# Reshaping a minibinder against a bacterial DUF2750 protein

The surface this binder covers is an exposed β-strand, the loop leading into it, and the helices on either side, a mix of charged and hydrophobic side chains. It belongs to a bacterial DUF2750 domain-containing protein.

Target sequence: MKKQNIQNSSYLQRERNFLSTITSEDTFQVIIGNDGSSTLLLWQDEYYMESYLNSCKTPIRLNKVDTVYFLKWMKENHQEMNYAIHPAFGQESPKLSTKELSEKIIEKMESDGDFYDTLRANNLL

Starting 69-residue minibinder: MTTKELLEEIFEEFYEKLKKENPDMTREEAEEKMKFFGLYDIWYYPDGNYYITHKGIDYKVSKEYFFNQ

The two are predicted to dock like this:
């Protein structure tokens, strides 16, 4: 699926692409945007991030972290945060709780099988 | 100030703070913690540019520093 097609797809397709991408060996990282609200904006790709942020009216704080670090960060400090996965202009961007998002990422990593030892070593199971 | 000089200054301040809490902290350990905490305070502004904020000053940087981290 082309990048433009993902931007226009349903939230379920964007979430699936996000989870698959951030748990891929080649792209094992998450882009985090913070606009000062209790909702963090997440992208799997800098192009998707820029496409959304080009329409934003306020400065957005950015971080890029590996997926294991993101899971550990969520476990330790961010129980009250919500997450919007791959927000796109004109599209629904449902919010997930810390619990919902971390469970989805761990479930995706477990289904691969290659990440089980990584999850154990980082106390994420 | 160049972007390289800015990033080095930001790191040195982070390292000094870590050493106050743990005097035995090595530079290598601090570099690993810097990656863990996402130390660079990078901003995307409505003008379409990327900035790093340090001591109340916004320094325009190329997006290369964000995209290649």
């Amino acid at each position: 699926m082309k990048k433009q097609n993902i931007q226009n797809s349903s939230y379920l397709q964007r979430e699936r692409n996000f989870l698959s991408t951030i748990t891929s060996e080649d792209t094992f990282q998450v882009i985090i945007g913070n606009d000062g609200s209790s909702t963090l904006l997440l992208w799997q790709d800098e192009y998707y991030m820029e496409s959304y942020l080009n329409s934003c009216k306020t400065p957005i704080r950015l971080n890029k972290v590996d997926t294991v670090y993101f899971l550990k960060w969520m476990k330790e400090n961010h129980q009250e945060m919500n997450y919007a996965i791959h927000p796109a202009f004109g599209q629904e961007s449902p919010k997930l709780s810390t619990k919902e998002l971390s469970e989805k990422i761990i479930e995706k990593m477990e289904s691969d099988g290659d990440f089980y030892d990584t999850l154990r070593a980082n106390n994420l199971l | 100030m160049t972007t390289k000089e800015l990033l080095e200054e930001i790191f040195e301040e982070f390292y000094e703070k870590l050493k106050k809490e743990n005097p035995d902290m090595t530079r290598e350990e601090a570099e690993e913690k810097m990656k863990f905490f996402g130390l660079y305070d990078i901003w995307y502004y409505p003008d379409g540019n990327y900035y790093i904020t340090h001591k109340g000053i916004d320094y325009k940087v190329s997006k290369e520093y964000f995209f290649n981290q």

All structures and binding outcomes here are computed, not measured, and reflect how a model judges each variant's predicted interface.

Initially, binder Ile42 and Tyr44 form backbone hydrogen bonds with target Leu62 and Ile60, while binder Phe36, Tyr50 and Phe67 reach the flanking helices. Each round starts from the best design so far, and only improvements carry forward.

## Round 1: W43L

When W43L is applied, contact with the target should weaken sharply. Binder Trp43 lies across target Pro59, Ile60 and Arg61, and with leucine the model cannot place the binder reliably. The smaller side chain probably cannot replace the broad indole ring.

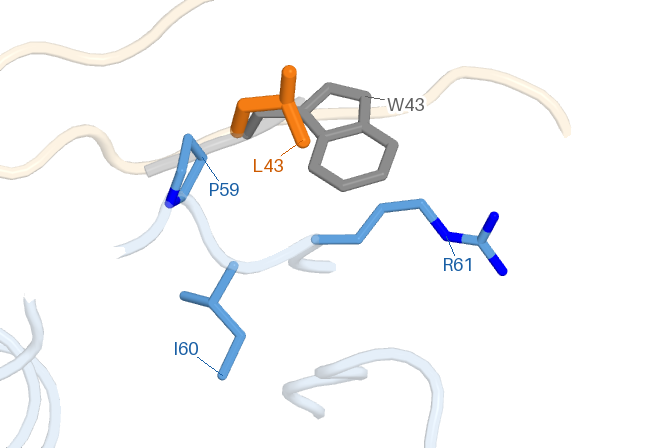
W43L beside target Pro59, Ile60 and Arg61, with the old side chain gray, the new one orange and target residues blue. In every panel, a dashed line is a polar contact in that particular model; the description keeps to bonds found in a majority of the models.

## Round 2: D41Q/N49D

My guess is that D41Q/N49D weakens binding. Binder residue 41 trades its salt bridge with target Arg61 for simple packing, while binder Phe37 gains target Trp73. Binder residue 49 makes no steady contact either way, but the two changes cannot be separated here.

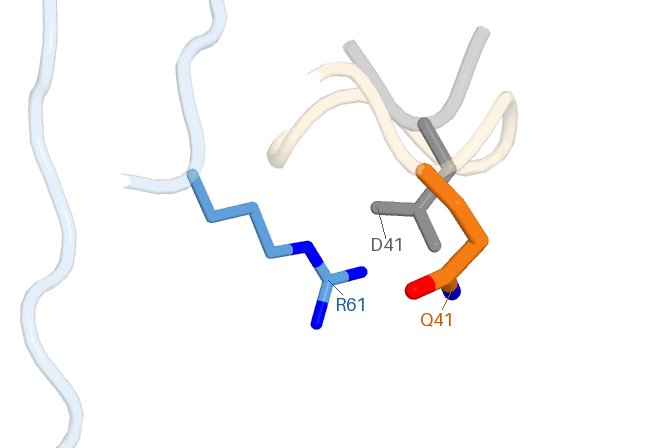
D41Q beside target Arg61.

## Round 3: I42T/F67M

For I42T/F67M, predicted affinity is similar to that of the best design so far. Binder Thr42 keeps the bond to target Leu62, which uses only backbone atoms. Binder Met67 holds target Glu46 but loses target Met49, apparently at little cost.

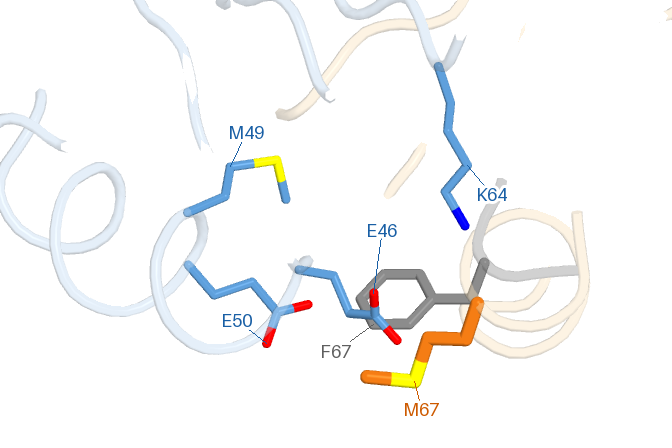
F67M beside target Glu46, Met49, Glu50 and Lys64.

## Round 4: F37D/Y44W/Y50R/F66G

With F37D/Y44W/Y50R/F66G applied, binding should weaken greatly. Binder Tyr44 and Tyr50 had covered target Met49, Leu53 and Leu62 between them, and now no dependable complex emerges. Removing three aromatic rings and enlarging another may disrupt both packing and fold.

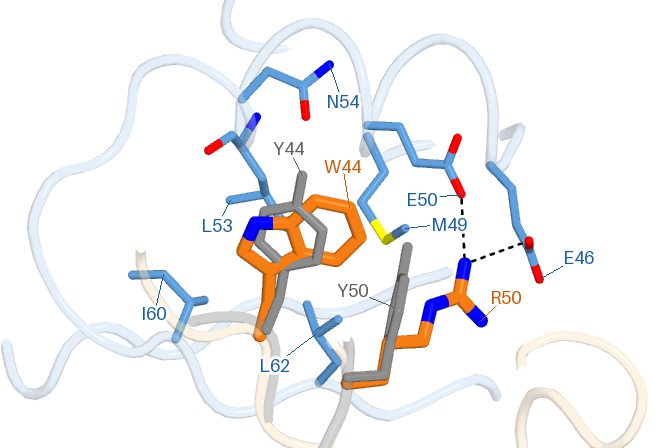
Y44W and Y50R near target Met49, Glu50, Leu53, Asn54 and Leu62.

## Round 5: P46E

I expect P46E to leave binding about unchanged. Binder Pro46 rests against target Lys57, Thr58 and Pro59, whereas glutamate keeps only Pro59. The binder shifts and loses its salt bridge to target Arg61, but its Trp43 takes over the backbone bond to target Leu62, perhaps compensating.

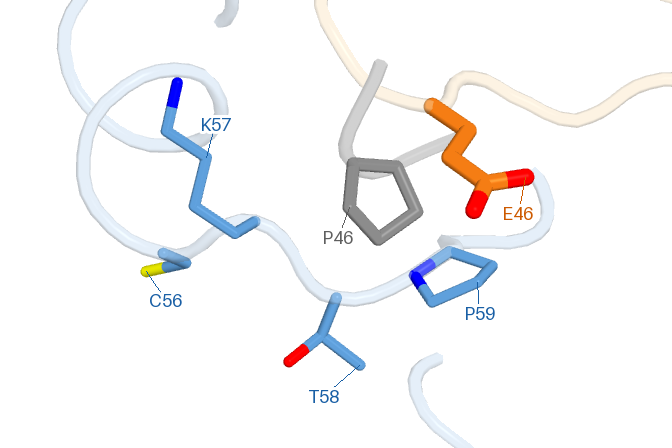
P46E beside target Cys56, Lys57, Thr58 and Pro59.

## Round 6: Y45K/P46I

Variant Y45K/P46I has lower predicted affinity. Binder Tyr45 and Pro46 both pressed against target Pro59; lysine only grazes it, and isoleucine retains just target Lys57 and Thr58. Uncovering that nonpolar proline ring is a plausible cause.

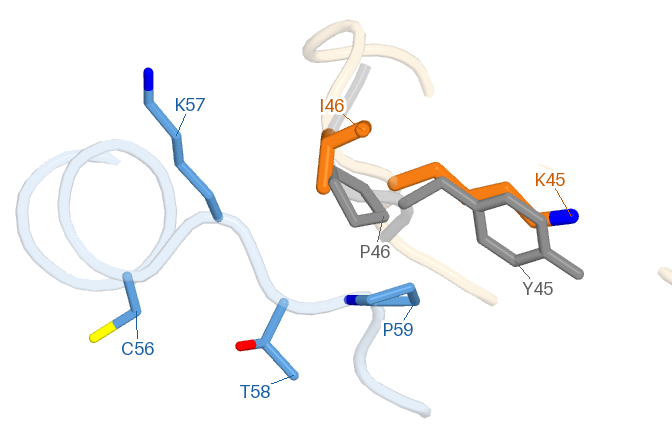
Y45K and P46I beside target Lys57, Thr58 and Pro59.

## Round 7: F36Y/Y44H/S62D/Q69M

When F36Y/Y44H/S62D/Q69M is applied, contact with the target should strengthen. Binder Tyr36 adds a hydrogen bond involving the backbone to its packing against target Tyr69. Binder Met69 settles onto target Lys64, which glutamine only brushed, and binder Phe67 gains target Tyr47.

Binder His44 gives up target Leu62 but keeps the contact with Leu53 and the bonds to Asn54 and Ile60. Binder Asp62 has no steady partner. No single change can take the credit, and all four carry forward.

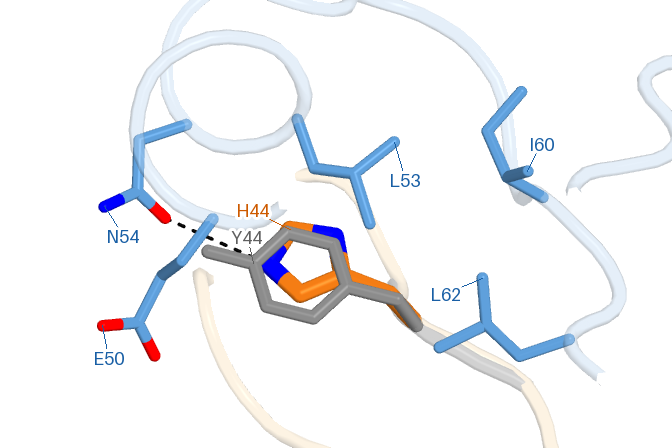
Y44H among target Glu50, Leu53, Asn54, Ile60 and Leu62.

## Round 8: W43E/P46L/Y50Q/F67K

My prediction is that W43E/P46L/Y50Q/F67K weakens binding severely. The model finds no convincing arrangement. Binder Trp43, Tyr50 and Phe67 had covered the target's strand and the helix around its Met49, and polar replacements probably strip away too much packing.

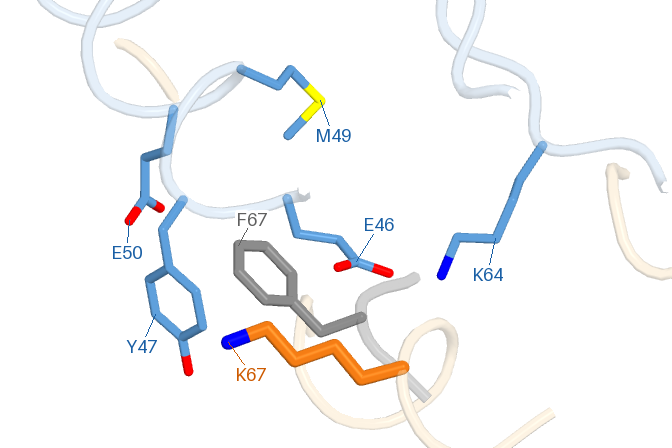
F67K, laid onto the earlier design's pose, near target Glu46, Tyr47, Met49, Glu50 and Lys64.

## Round 9: Y36I/F67H

For Y36I/F67H, computed affinity is lower. Binder Ile36 loses target Tyr69, though binder Glu32 picks it up. Binder His67 lets go of target Tyr47, Met49 and Glu50, and binder His44 loses its bond to target Asn54. Thinner coverage of both helices may explain the decline.

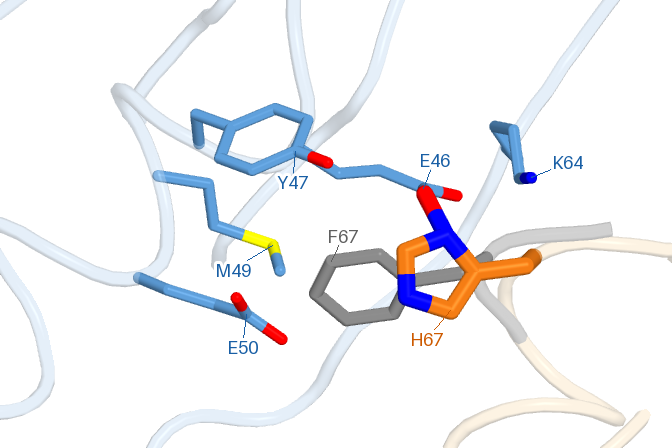
F67H beside target Glu46, Tyr47, Met49, Glu50 and Lys64.

## Round 10: Y36F/W43L/P46E/F67L

Applying Y36F/W43L/P46E/F67L should weaken binding substantially. The binder shifts, with its Leu43 taking the backbone bond to target Leu62. The salt bridge to target Arg61 disappears, and binder Leu67 covers less of the helix. Round 5 tolerated a similar shift, so losing tryptophan is a likely contributor.

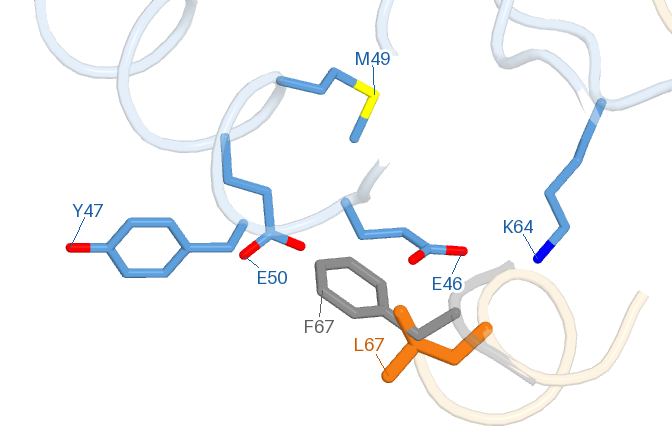
F67L beside target Glu46, Tyr47, Met49, Glu50 and Lys64.

## Round 11: F37L/Y40F/I42T/F67L

My guess is that F37L/Y40F/I42T/F67L leaves binding much the same. Binder positions 37 and 40 contribute little contact before or after, and binder Thr42 preserves its backbone bond. Binder Leu67 loses target Tyr47 and Met49 but keeps Glu46, Glu50 and Lys64, suggesting that a ring is optional here.

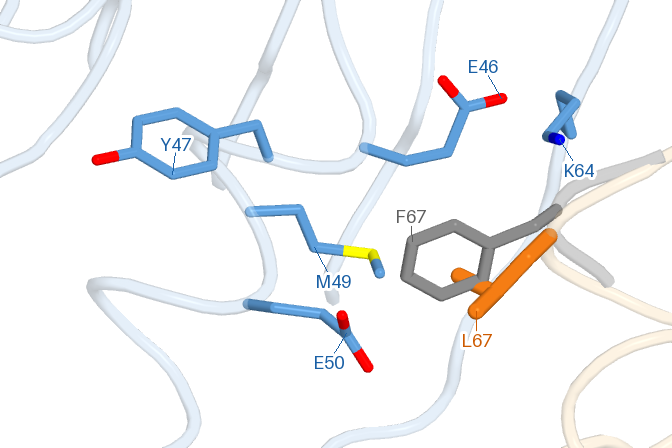
F67L near target Glu46, Tyr47, Met49, Glu50 and Lys64.

## Round 12: M34E/I42P

Variant M34E/I42P has higher predicted affinity. Binder Pro42 keeps the backbone bond to target Leu62 and now also nestles against it, while binder Glu34, like the methionine before it, has no steady contact. Binder Asp41 and Phe67 gain packing along the target strand, although some contacts elsewhere lapse.

Proline can still accept a hydrogen bond through its carbonyl, and its ring may steady the loop. Its effect is not isolated, however, and both changes carry forward.

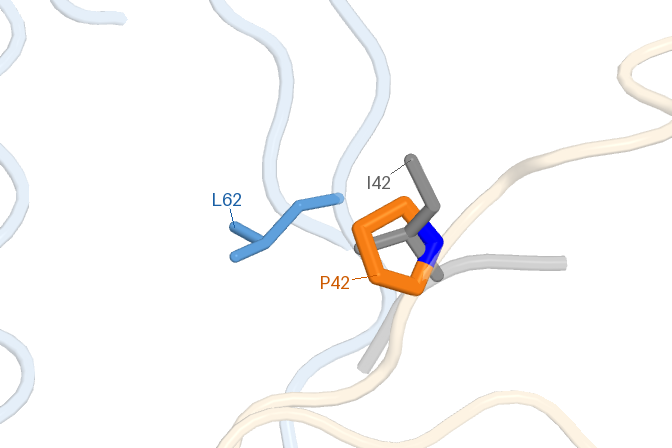
I42P beside target Leu62.

## Round 13: D41E/H44N/P46W/M69K

When D41E/H44N/P46W/M69K is applied, binding should fall steeply. The binder moves: its Glu41 loses target Arg61 and Asn63, its Asn44 loses the bond to target Ile60, and its Trp46 reaches only target Pro59. Binder Lys69 leaves the target helix that methionine had come to cover. The strand pairing appears to slip out of register.

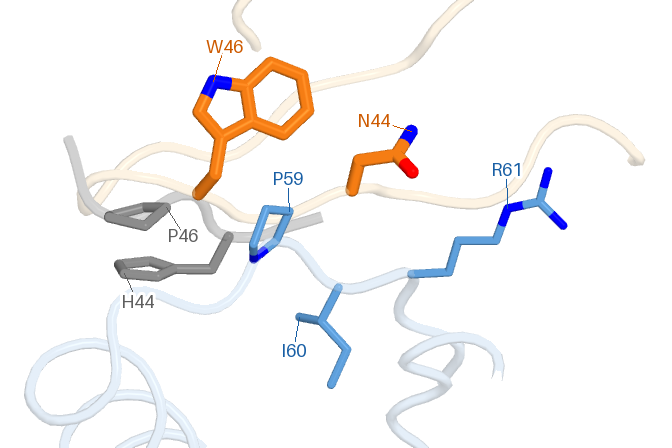
H44N and P46W near target Pro59, Ile60 and Arg61, with the old binder laid onto the new pose.

## Round 14: D41Q

I expect D41Q to strengthen binding greatly. Binder Gln41 gives up target Arg61, salt bridge included, and stays against target Asn63. Binder Tyr36 gains packing and a backbone bond with target Asp66, and binder Phe37 gains a hydrogen bond to target Asn63.

Releasing the salt bridge may let the binder's second helix settle closer. Round 2 included this change and fared worse, so either N49D or the earlier sequence context presumably made the difference. D41Q carries forward.

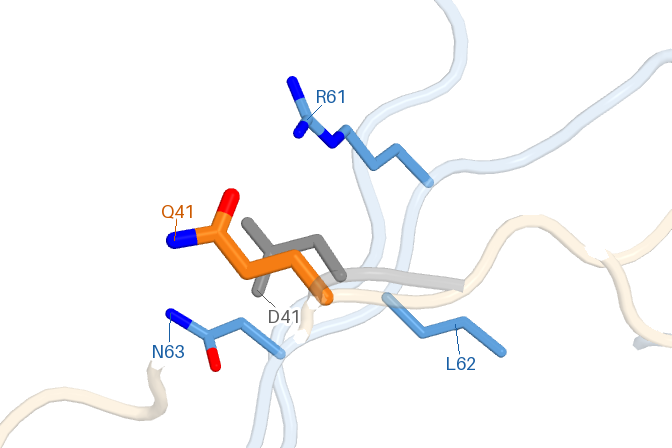
D41Q beside target Arg61, Leu62 and Asn63.

## Round 15: P42I/N68Y

For P42I/N68Y, modelled affinity is far lower. Binder Ile42 keeps the bond to target Leu62 and packs against it, and binder residue 68 remains peripheral, so local contacts do not explain the drop. Further away, the newly gained bonds to target Asp66 and Asn63 vanish, hinting that proline helped position the binder's helix.

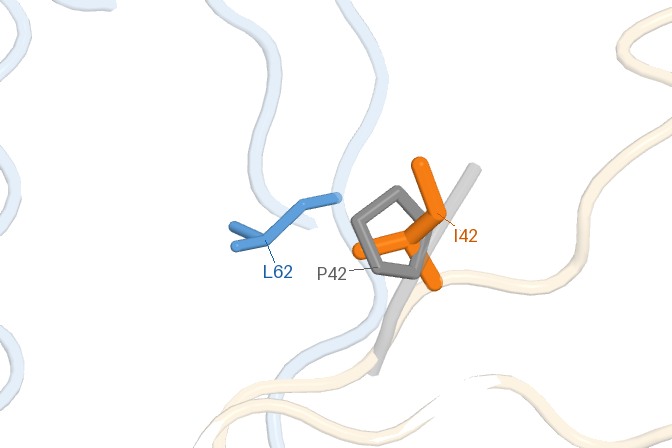
P42I beside target Leu62.

## Round 16: F37S/H44F/Y45V/F67I

With F37S/H44F/Y45V/F67I applied, contact should weaken drastically. The replaced binder residues touched target Tyr69, Leu53, Pro59 and Met49, respectively, and the variant has no reliable docked position. Disturbing so much of the interface together is probably too costly.

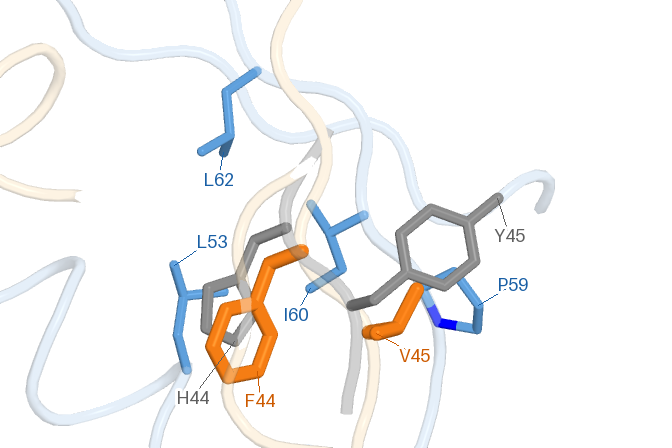
H44F and Y45V near target Leu53, Pro59, Ile60 and Leu62.

## What this target wants

The best design overall comes from round 14. It carries M34E/F36Y/D41Q/I42P/Y44H/S62D/Q69M and is predicted to bind far better than the start.

Final sequence: MTTKELLEEIFEEFYEKLKKENPDMTREEAEEKEKYFGLYQPWHYPDGNYYITHKGIDYKVDKEYFFNM

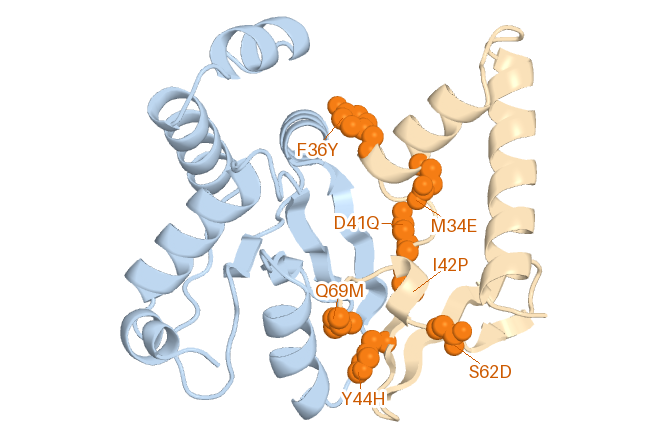
The final complex, with the target pale blue, the binder pale orange and side chains that differ from the start as orange spheres.

The predictions favor backbone pairing with target Ile60 and Leu62, anchored by the broad ring of binder Trp43. Just before it, they prefer neutral Gln41 alongside rigid Pro42. After it, tyrosine or histidine at binder position 44 meets target Leu53, while binder Tyr45 and the more replaceable Pro46 cover target Pro59.

On the flanks, they favor aromatic binder residues 36 and 37 against target Tyr69, binder Tyr50 and Lys63 as polar partners for target Glu50, and hydrophobic binder residues 67 and 69 along that same helix. They argue against shrinking binder Trp43, uncovering target Pro59, or swapping several interface aromatics for polar side chains at once.